Nanobody replacements at a helical site on a DUF4219 protein

A surface that mixes greasy side chains with polar and charged ones is awkward to bind, because the binder has to cover the hydrocarbon without stranding polar groups away from water. That was the problem on this DUF4219 domain-containing protein from Austropuccinia psidii MF-1, where the site spanned helices and an adjoining loop. All structures and binding effects here were predicted by computer, and none was measured in a lab.

Target sequence: MPEKPLLNNTSHIPILDGHNYTLWSIMMDVELSARGLREFCHSDTPLSSDPSKLIEWNQDNIEVVQLILSRLHQEIIISIVDRLTVKSAKALWAKITIKFAFQTVTNRGRTWVHW

Starting nanobody (VHH), 121 residues: QVQLQESGGGLVQAGGSLRLSCAASGTIGRILYEGWYRQAPGKEREFVAAILIGGIILYADSVKGRFTISRDNAKNTVYLQMNSLKPEDTAVYYCAVRSVDLATGDLDEYWGQGTQVTVSS

Backbone model:
């Protein structure tokens, strides 16, 4: 496989700006799925004593955090990033979901938003 | 051990410029965040500017358009170019690095000792 990072080619994903969460979340989910990285948004660190597996997992987890952050507006990054979300794709995804998926617009019965 | 060395502080007239440097040495894990904070006497430390993983750059509203953060990868040094300085920019400026140990997942946080910036009217 090429040495170039796959995470640098994300310009097709819109930048989250507080008004486009549904589109952003669908496009990001599709991109992560295509890269085989979707699970990091929903899974904790695996229980393993194998250091090489933990290193690979942590590398992939951080790459997902980088990908997600690259498609957020600066004002949102400032409000979302903390000690946990900067290092955890699961925590970052959850905090974005809580902040944007349940706003008034989301609660007005958008039928294509999955629960 | 990771050591952060700030330099470039000093006394400057309002409207002037200074360039702060933060040189990092030692073994650092995966860098997630490199940034600048400042603390004026009697106030809490506040965020100024940062470079996050992927090259994402953030600024506090109070410094946008006047300050520029940048990185020289060859020197492993982060810079803060401060233009159009105001008396309210007077503070001790600290650089900070946050990294993750890939083998353990532990978050590490390093701070420099700080450099004084004084802007006179």
């Amino acid at each position: 496989m090429p040495e170039k990072p796959l995470l640098n080619n994300t310009s097709h994903i819109p930048i989250l700006d507080g008004h486009n969460y549904t589109l952003w979340s669908i496009m990001m989910d599709v991109e992560l799925s295509a890269r085989g990285l979707r699970e990091f948004c929903h899974s904790d660190t695996p229980l393993s004593s194998d250091p090489s597996k933990l290193i690979e997992w942590n590398q992939d987890n951080i790459e997902v955090v980088q990908l997600i952050l690259s498609r957020l507006h600066q004002e949102i990054i400032i409000s979302i990033v903390d000690r946990l979300t900067v290092k955890s794709a699961k925590a970052l995804w959850a905090k974005i979901t809580i902040k944007f998926a349940f706003q008034t617009v989301t609660n007005r019965g958008r039928t294509w938003v999955h629960w | 051990q990771v050591q952060l060395q700030e330099s470039g502080g000093g006394l400057v007239q309002a409207g002037g410029s200074l360039r702060l440097s933060c040189a990092a040495s030692g073994t650092i894990g995966r860098i997630l965040y490199e940034g600048w904070y400042r603390q004026a006497p009697g106030k809490e430390r506040e965020f100024v500017a940062a470079i996050l993983i992927g090259g994402i750059i953030l600024y506090a509203d109070s410094v946008k358009g006047r300050f520029t953060i940048s990185r020289d990868n060859a020197k492993n040094t982060v810079y803060l170019q401060m233009n159009s300085l105001k008396p309210e920019d007077t503070a001790v400026y600290y650089c900070a690095v946050r990294s993750v140990d890939l083998a353990t997942g532990d978050l590490d946080e390093y701070w420099g000792q700080g450099t004084q910036v004084t802007v006179s009217s």

Numbering is sequential along each chain, with no antibody scheme. Every replacement was in the nanobody, and each mutant was made from and compared with the baseline, meaning the best design up to that point.

G105P changed a CDR3 glycine whose backbone hydrogen-bonded to the target's K87. With proline introduced, the predicted affinity fell. No reliable bound arrangement emerged, so there were no new contacts to inspect. Proline restricts the backbone and lacks an amide hydrogen, either of which could have disturbed this turn.

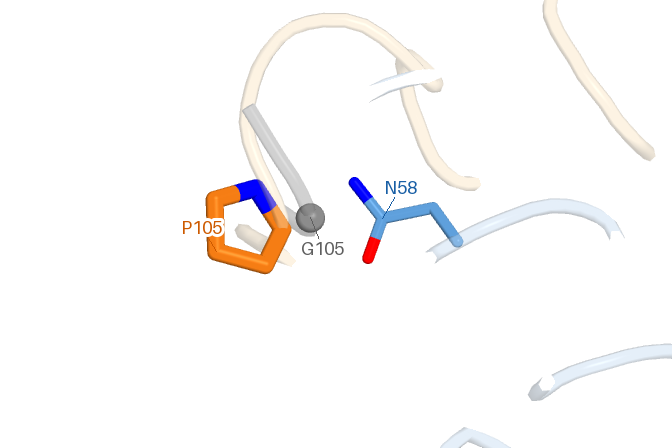
G105P near the target's N58, with the old side chain gray, the new one orange and target residues blue. Dashes in these pictures mark polar contacts in a single prediction; the discussion ignores those that don't recur across predictions.

R30H replaced a CDR1 arginine that lay against the target's I62 and formed a salt bridge with its E63. This mutant's predicted binding was diminished, and it could not be placed with confidence. Histidine is shorter and mostly uncharged, so it probably could not match arginine's reach toward polar partners.

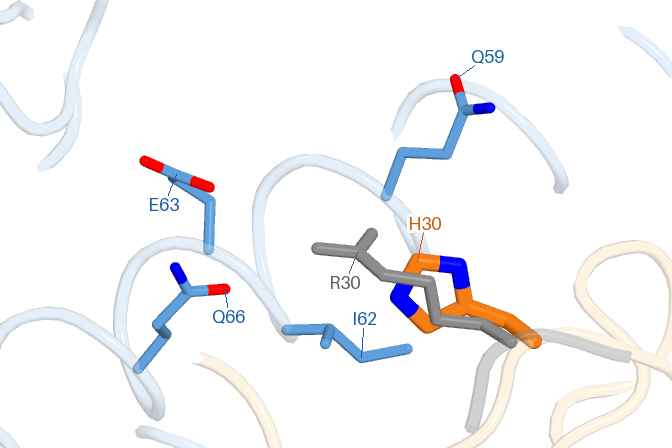
R30H with the target's Q59, I62, E63 and Q66.

I53F altered a CDR2 isoleucine resting on the target's I62 and Q66. The model said it strengthened the interface. The ring kept those partners and reached the target's V65 and L69 too, although the binder's R30 slipped off I62. Phenylalanine likely covered a hydrophobic stretch of helix that isoleucine only partly filled. It became the baseline.

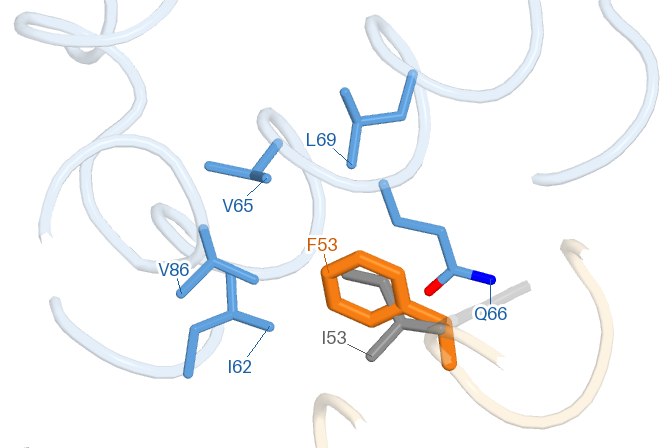
I53F with the target's I62, V65, Q66, L69 and V86.

R98W replaced a CDR3 arginine sitting close to the target's R83, another positive charge. With tryptophan in place, the computed affinity rose sharply. The indole lay against the target's D82, R83 and V86, and the binder's E109 added packing against R83. The gain plausibly came both from removing repulsion and from laying a broad ring on the loop. W98 was carried forward.

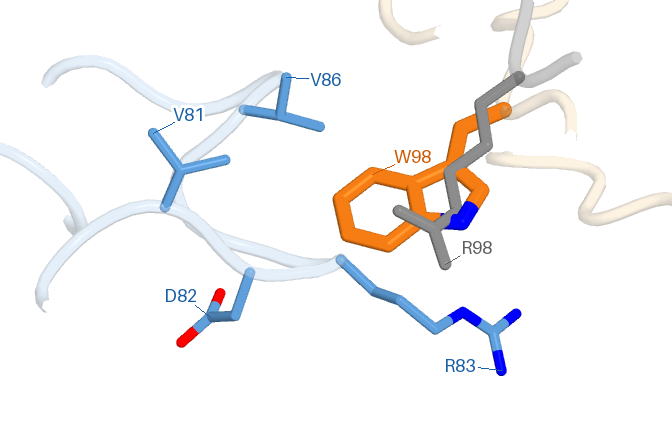
R98W with the target's V81, D82, R83 and V86.

L32F changed a CDR1 leucine nestled against the target's I62, V86 and K87. Predicted binding was greatly diminished. Of those partners the ring kept only V86. The binder's W98 also lost the target's D82 and R83, and its framework F47 lost the target's I78. The ring was probably too bulky here and shifted its neighbors.

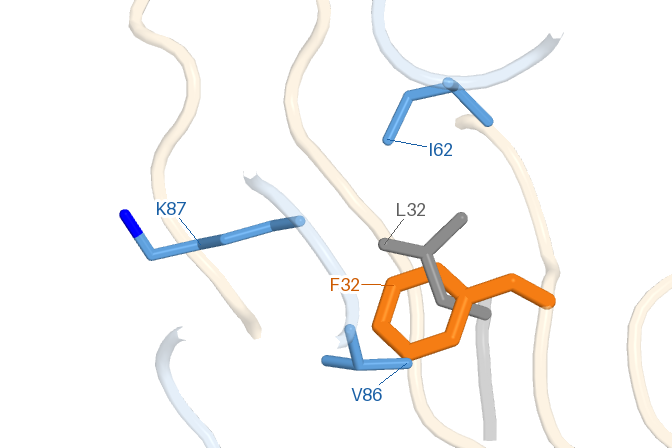
L32F with the target's I62, V86 and K87.

The next mutant combined L32F with L58T and L107F. Besides the L32 contacts just described, CDR2's L58 had touched the target's Q74, I77 and I78, and CDR3's L107 its R83 and K87. The model said the set badly weakened the interface, leaving no trustworthy complex. L32F had been damaging alone and might have sufficed, so little could be learned about the other two.

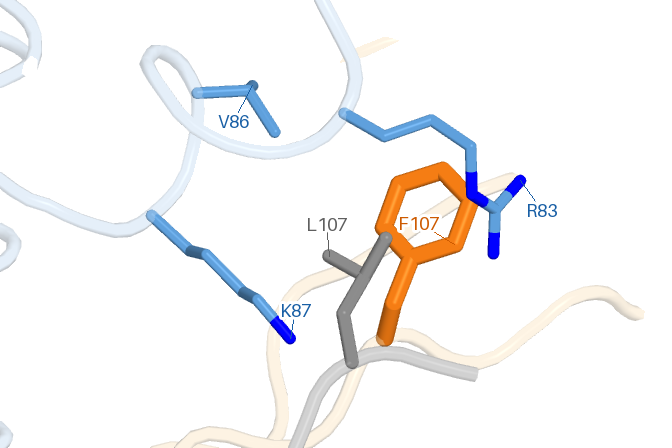
L107F with the target's R83, V86 and K87.

G55T put a side chain on a CDR2 glycine with no consistent target contact. With threonine added, the predicted affinity held about steady. T55 hydrogen-bonded to the target's Q66, while the binder's L52 and F53 picked up the target's V81 and V86, respectively. The new bond may simply have replaced bonds to water. The baseline stayed.

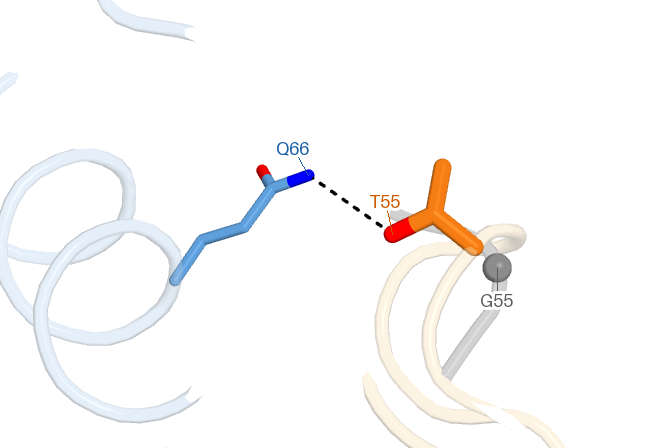
G55T with the target's Q66.

L52F, L58Y and E109D came together. CDR2's L52 had grazed the target's L69, I77 and V81, L58 had rested on Q74, I77 and I78, and CDR3's E109 had both packed and paired with R83. This mutant's modelled binding was much diminished. F52 met I77 and V81, Y58 lost I77, and D109 kept the salt bridge without the packing. Two new rings may have crowded the same patch, but no single replacement could be blamed.

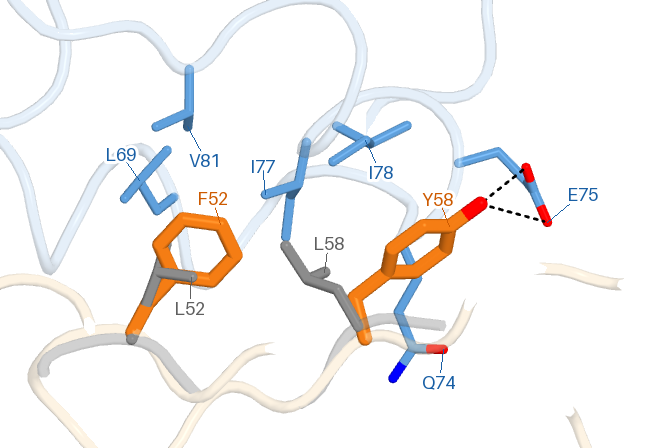
L58Y and L52F with the target's L69, Q74, E75, I77, I78 and V81.

G55T was then joined by L58V and V100Y. G55 had no regular partner, L58 covered the target's Q74, I77 and I78, and CDR3's V100 touched its I62. The model said this combination strengthened the interface. T55 again bonded to Q66, V58 kept leucine's partners, and Y100 lay along the target's N58, I62 and K87, hydrogen-bonding to N58. The binder's R30 regained I62 and bonded to the target's Q59, though a few contacts elsewhere lapsed. The wider coverage by Y100 was a plausible contributor, but it was never isolated. All three entered the baseline.

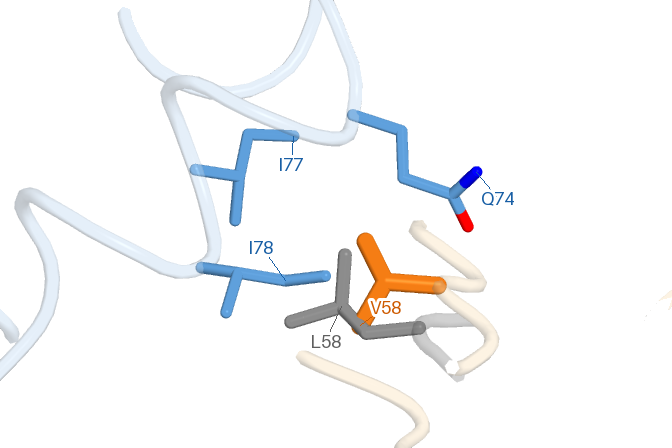
L58V with the target's Q74, I77 and I78.

F53L, V58T and L107Y followed. F53 by then covered the target's I62, V65, Q66, L69 and V86, V58 sat on Q74, I77 and I78, and L107 on R83. With these introduced, the predicted affinity fell steeply. L53 retained only V65 and Q66, and T58 only Q74. Y107 added K87, but the binder's G105 lost its backbone bond to that lysine, and its R30 lost Q59 and I62. Uncovering two hydrophobic patches probably hurt, though the effects could not be separated.

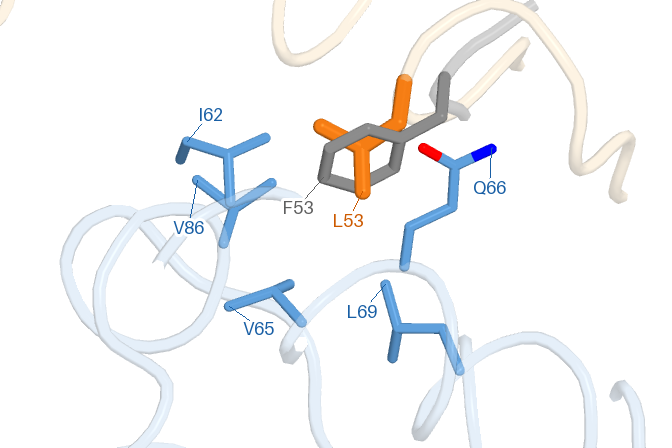
F53L with the target's I62, V65, Q66, L69 and V86.

Y100F removed the hydroxyl from the tyrosine that bonded to the target's N58 and lay along N58, I62 and K87. Computed binding was essentially preserved. The hydrogen bond disappeared while the packing stayed, suggesting that the ring mattered more than its hydroxyl. The baseline kept tyrosine.

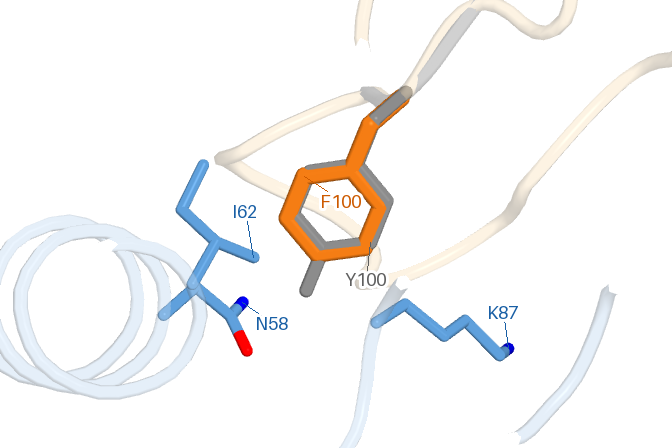
Y100F with the target's N58, I62 and K87.

F53A was combined with D106Y and L107Y. F53 had spanned the target's patch around V65 and L69, CDR3's D106 had brushed K87, and L107 had rested on R83. The model said the interface was severely weakened. A53 reached only Q66, and Y106 found no stable partner. Y107 again added K87 while the binder's G105 lost its bond there. Losing the ring at 53 was a likely cause, but the CDR3 tyrosines may have shared in it.

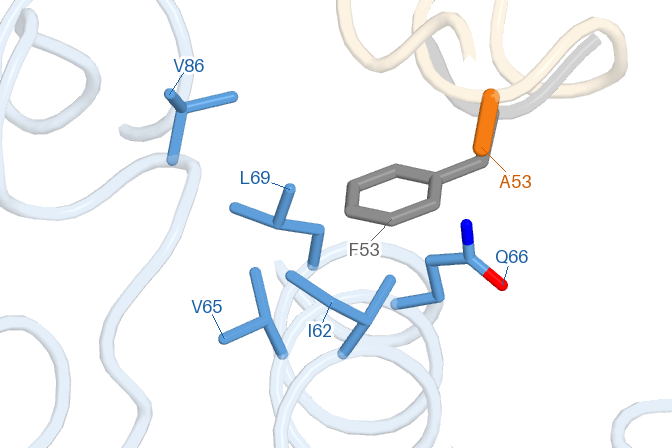
F53A with the target's I62, V65, Q66, L69 and V86.

S99P, Y100F and A103V all fell in CDR3. S99 had no lasting contact, Y100 engaged the target's N58, I62 and K87, and A103 touched its I55. With the three introduced, the expected affinity held roughly steady. P99 stayed off the target, F100 packed as before, and V103 remained on I55, joined by the binder's L102. The main contacts survived, which probably explained the tolerance. None was kept.

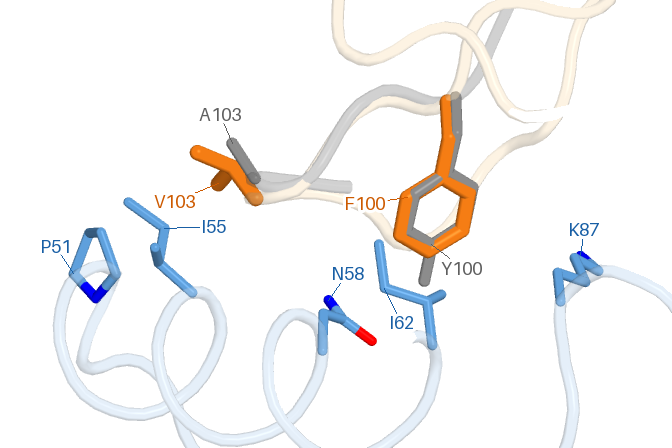
Y100F and A103V with the target's P51, I55, N58, I62 and K87.

Another mutant carried F53L, I56Y and G105Y. F53 had covered the target's hydrophobic helix face, CDR2's I56 had touched L69 and S70, and G105 had bonded to K87. Predicted binding was heavily diminished, with no dependable placement on the target. Shrinking 53 and giving up glycine at 105 both echoed earlier losses, while the part played by I56Y remained unknown.

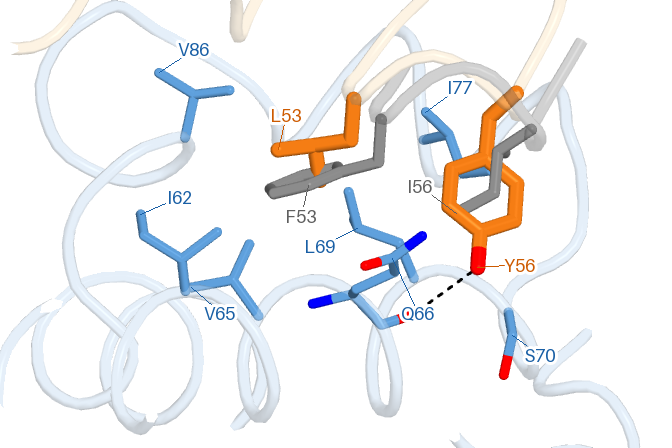
F53L and I56Y with the target's I62, V65, Q66, L69, S70, I77 and V86.

I57Y replaced a CDR2 isoleucine that only skimmed the target's Q74. The model said it left the interface about as it was. Tyrosine made the same glancing contact, presumably because this side chain pointed mostly away from the target. It was not adopted.

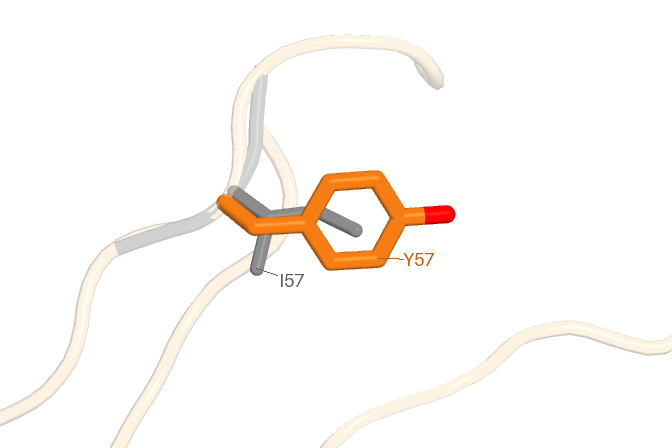
I57Y, with no target residue near enough to be drawn.

A103G removed the methyl group that rested on the target's I55. With glycine there, the predicted affinity held about steady. G103 merely brushed the target's L54, I55 and N58. Since valine had also been tolerated in a combination, this contact seemed to contribute little. The baseline was unchanged.

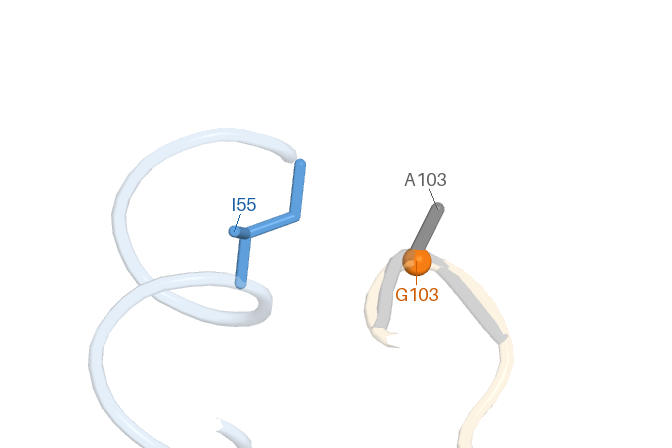
A103G with the target's I55.

The best design overall carried I53F, G55T, L58V, R98W and V100Y. It was predicted to bind far better than the starting nanobody, with a confidently modelled interface.

Final sequence: QVQLQESGGGLVQAGGSLRLSCAASGTIGRILYEGWYRQAPGKEREFVAAILFGTIIVYADSVKGRFTISRDNAKNTVYLQMNSLKPEDTAVYYCAVWSYDLATGDLDEYWGQGTQVTVSS

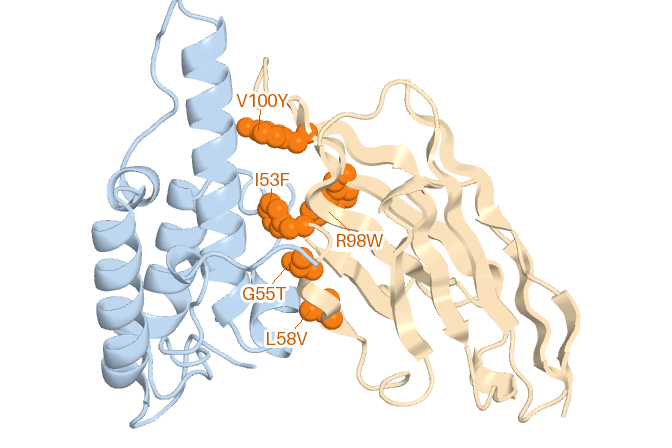
The whole final complex, with the target pale blue, the binder pale orange and side chains that differ from the start as orange spheres.

For this target, the predictions favored aromatic rings at particular places. The clearest were tryptophan at binder position 98, against the target's V81, D82, R83 and V86, and phenylalanine at 53, across its I62, V65, Q66, L69 and V86. At 100, tyrosine and phenylalanine served about equally against the target's N58, I62 and K87. Around these, the favored design had aliphatic side chains, with leucine at 32 between the target's I62 and V86 and valine at 58 on its I77 and I78. It also kept R30 near the target's Q59, G105 bonded to K87 and E109 paired with R83. Binder positions 57 and 103 looked permissive, and the hydrogen bond from T55 brought no clear gain alone.

The predictions argued against a positive charge at 98 beside the target's R83, phenylalanine at 32, histidine at 30 and proline at 105. Leucine or alanine at 53, threonine or tyrosine at 58 and rings at 107 also appeared only in poorer designs, but always alongside other replacements, so those warnings were less certain.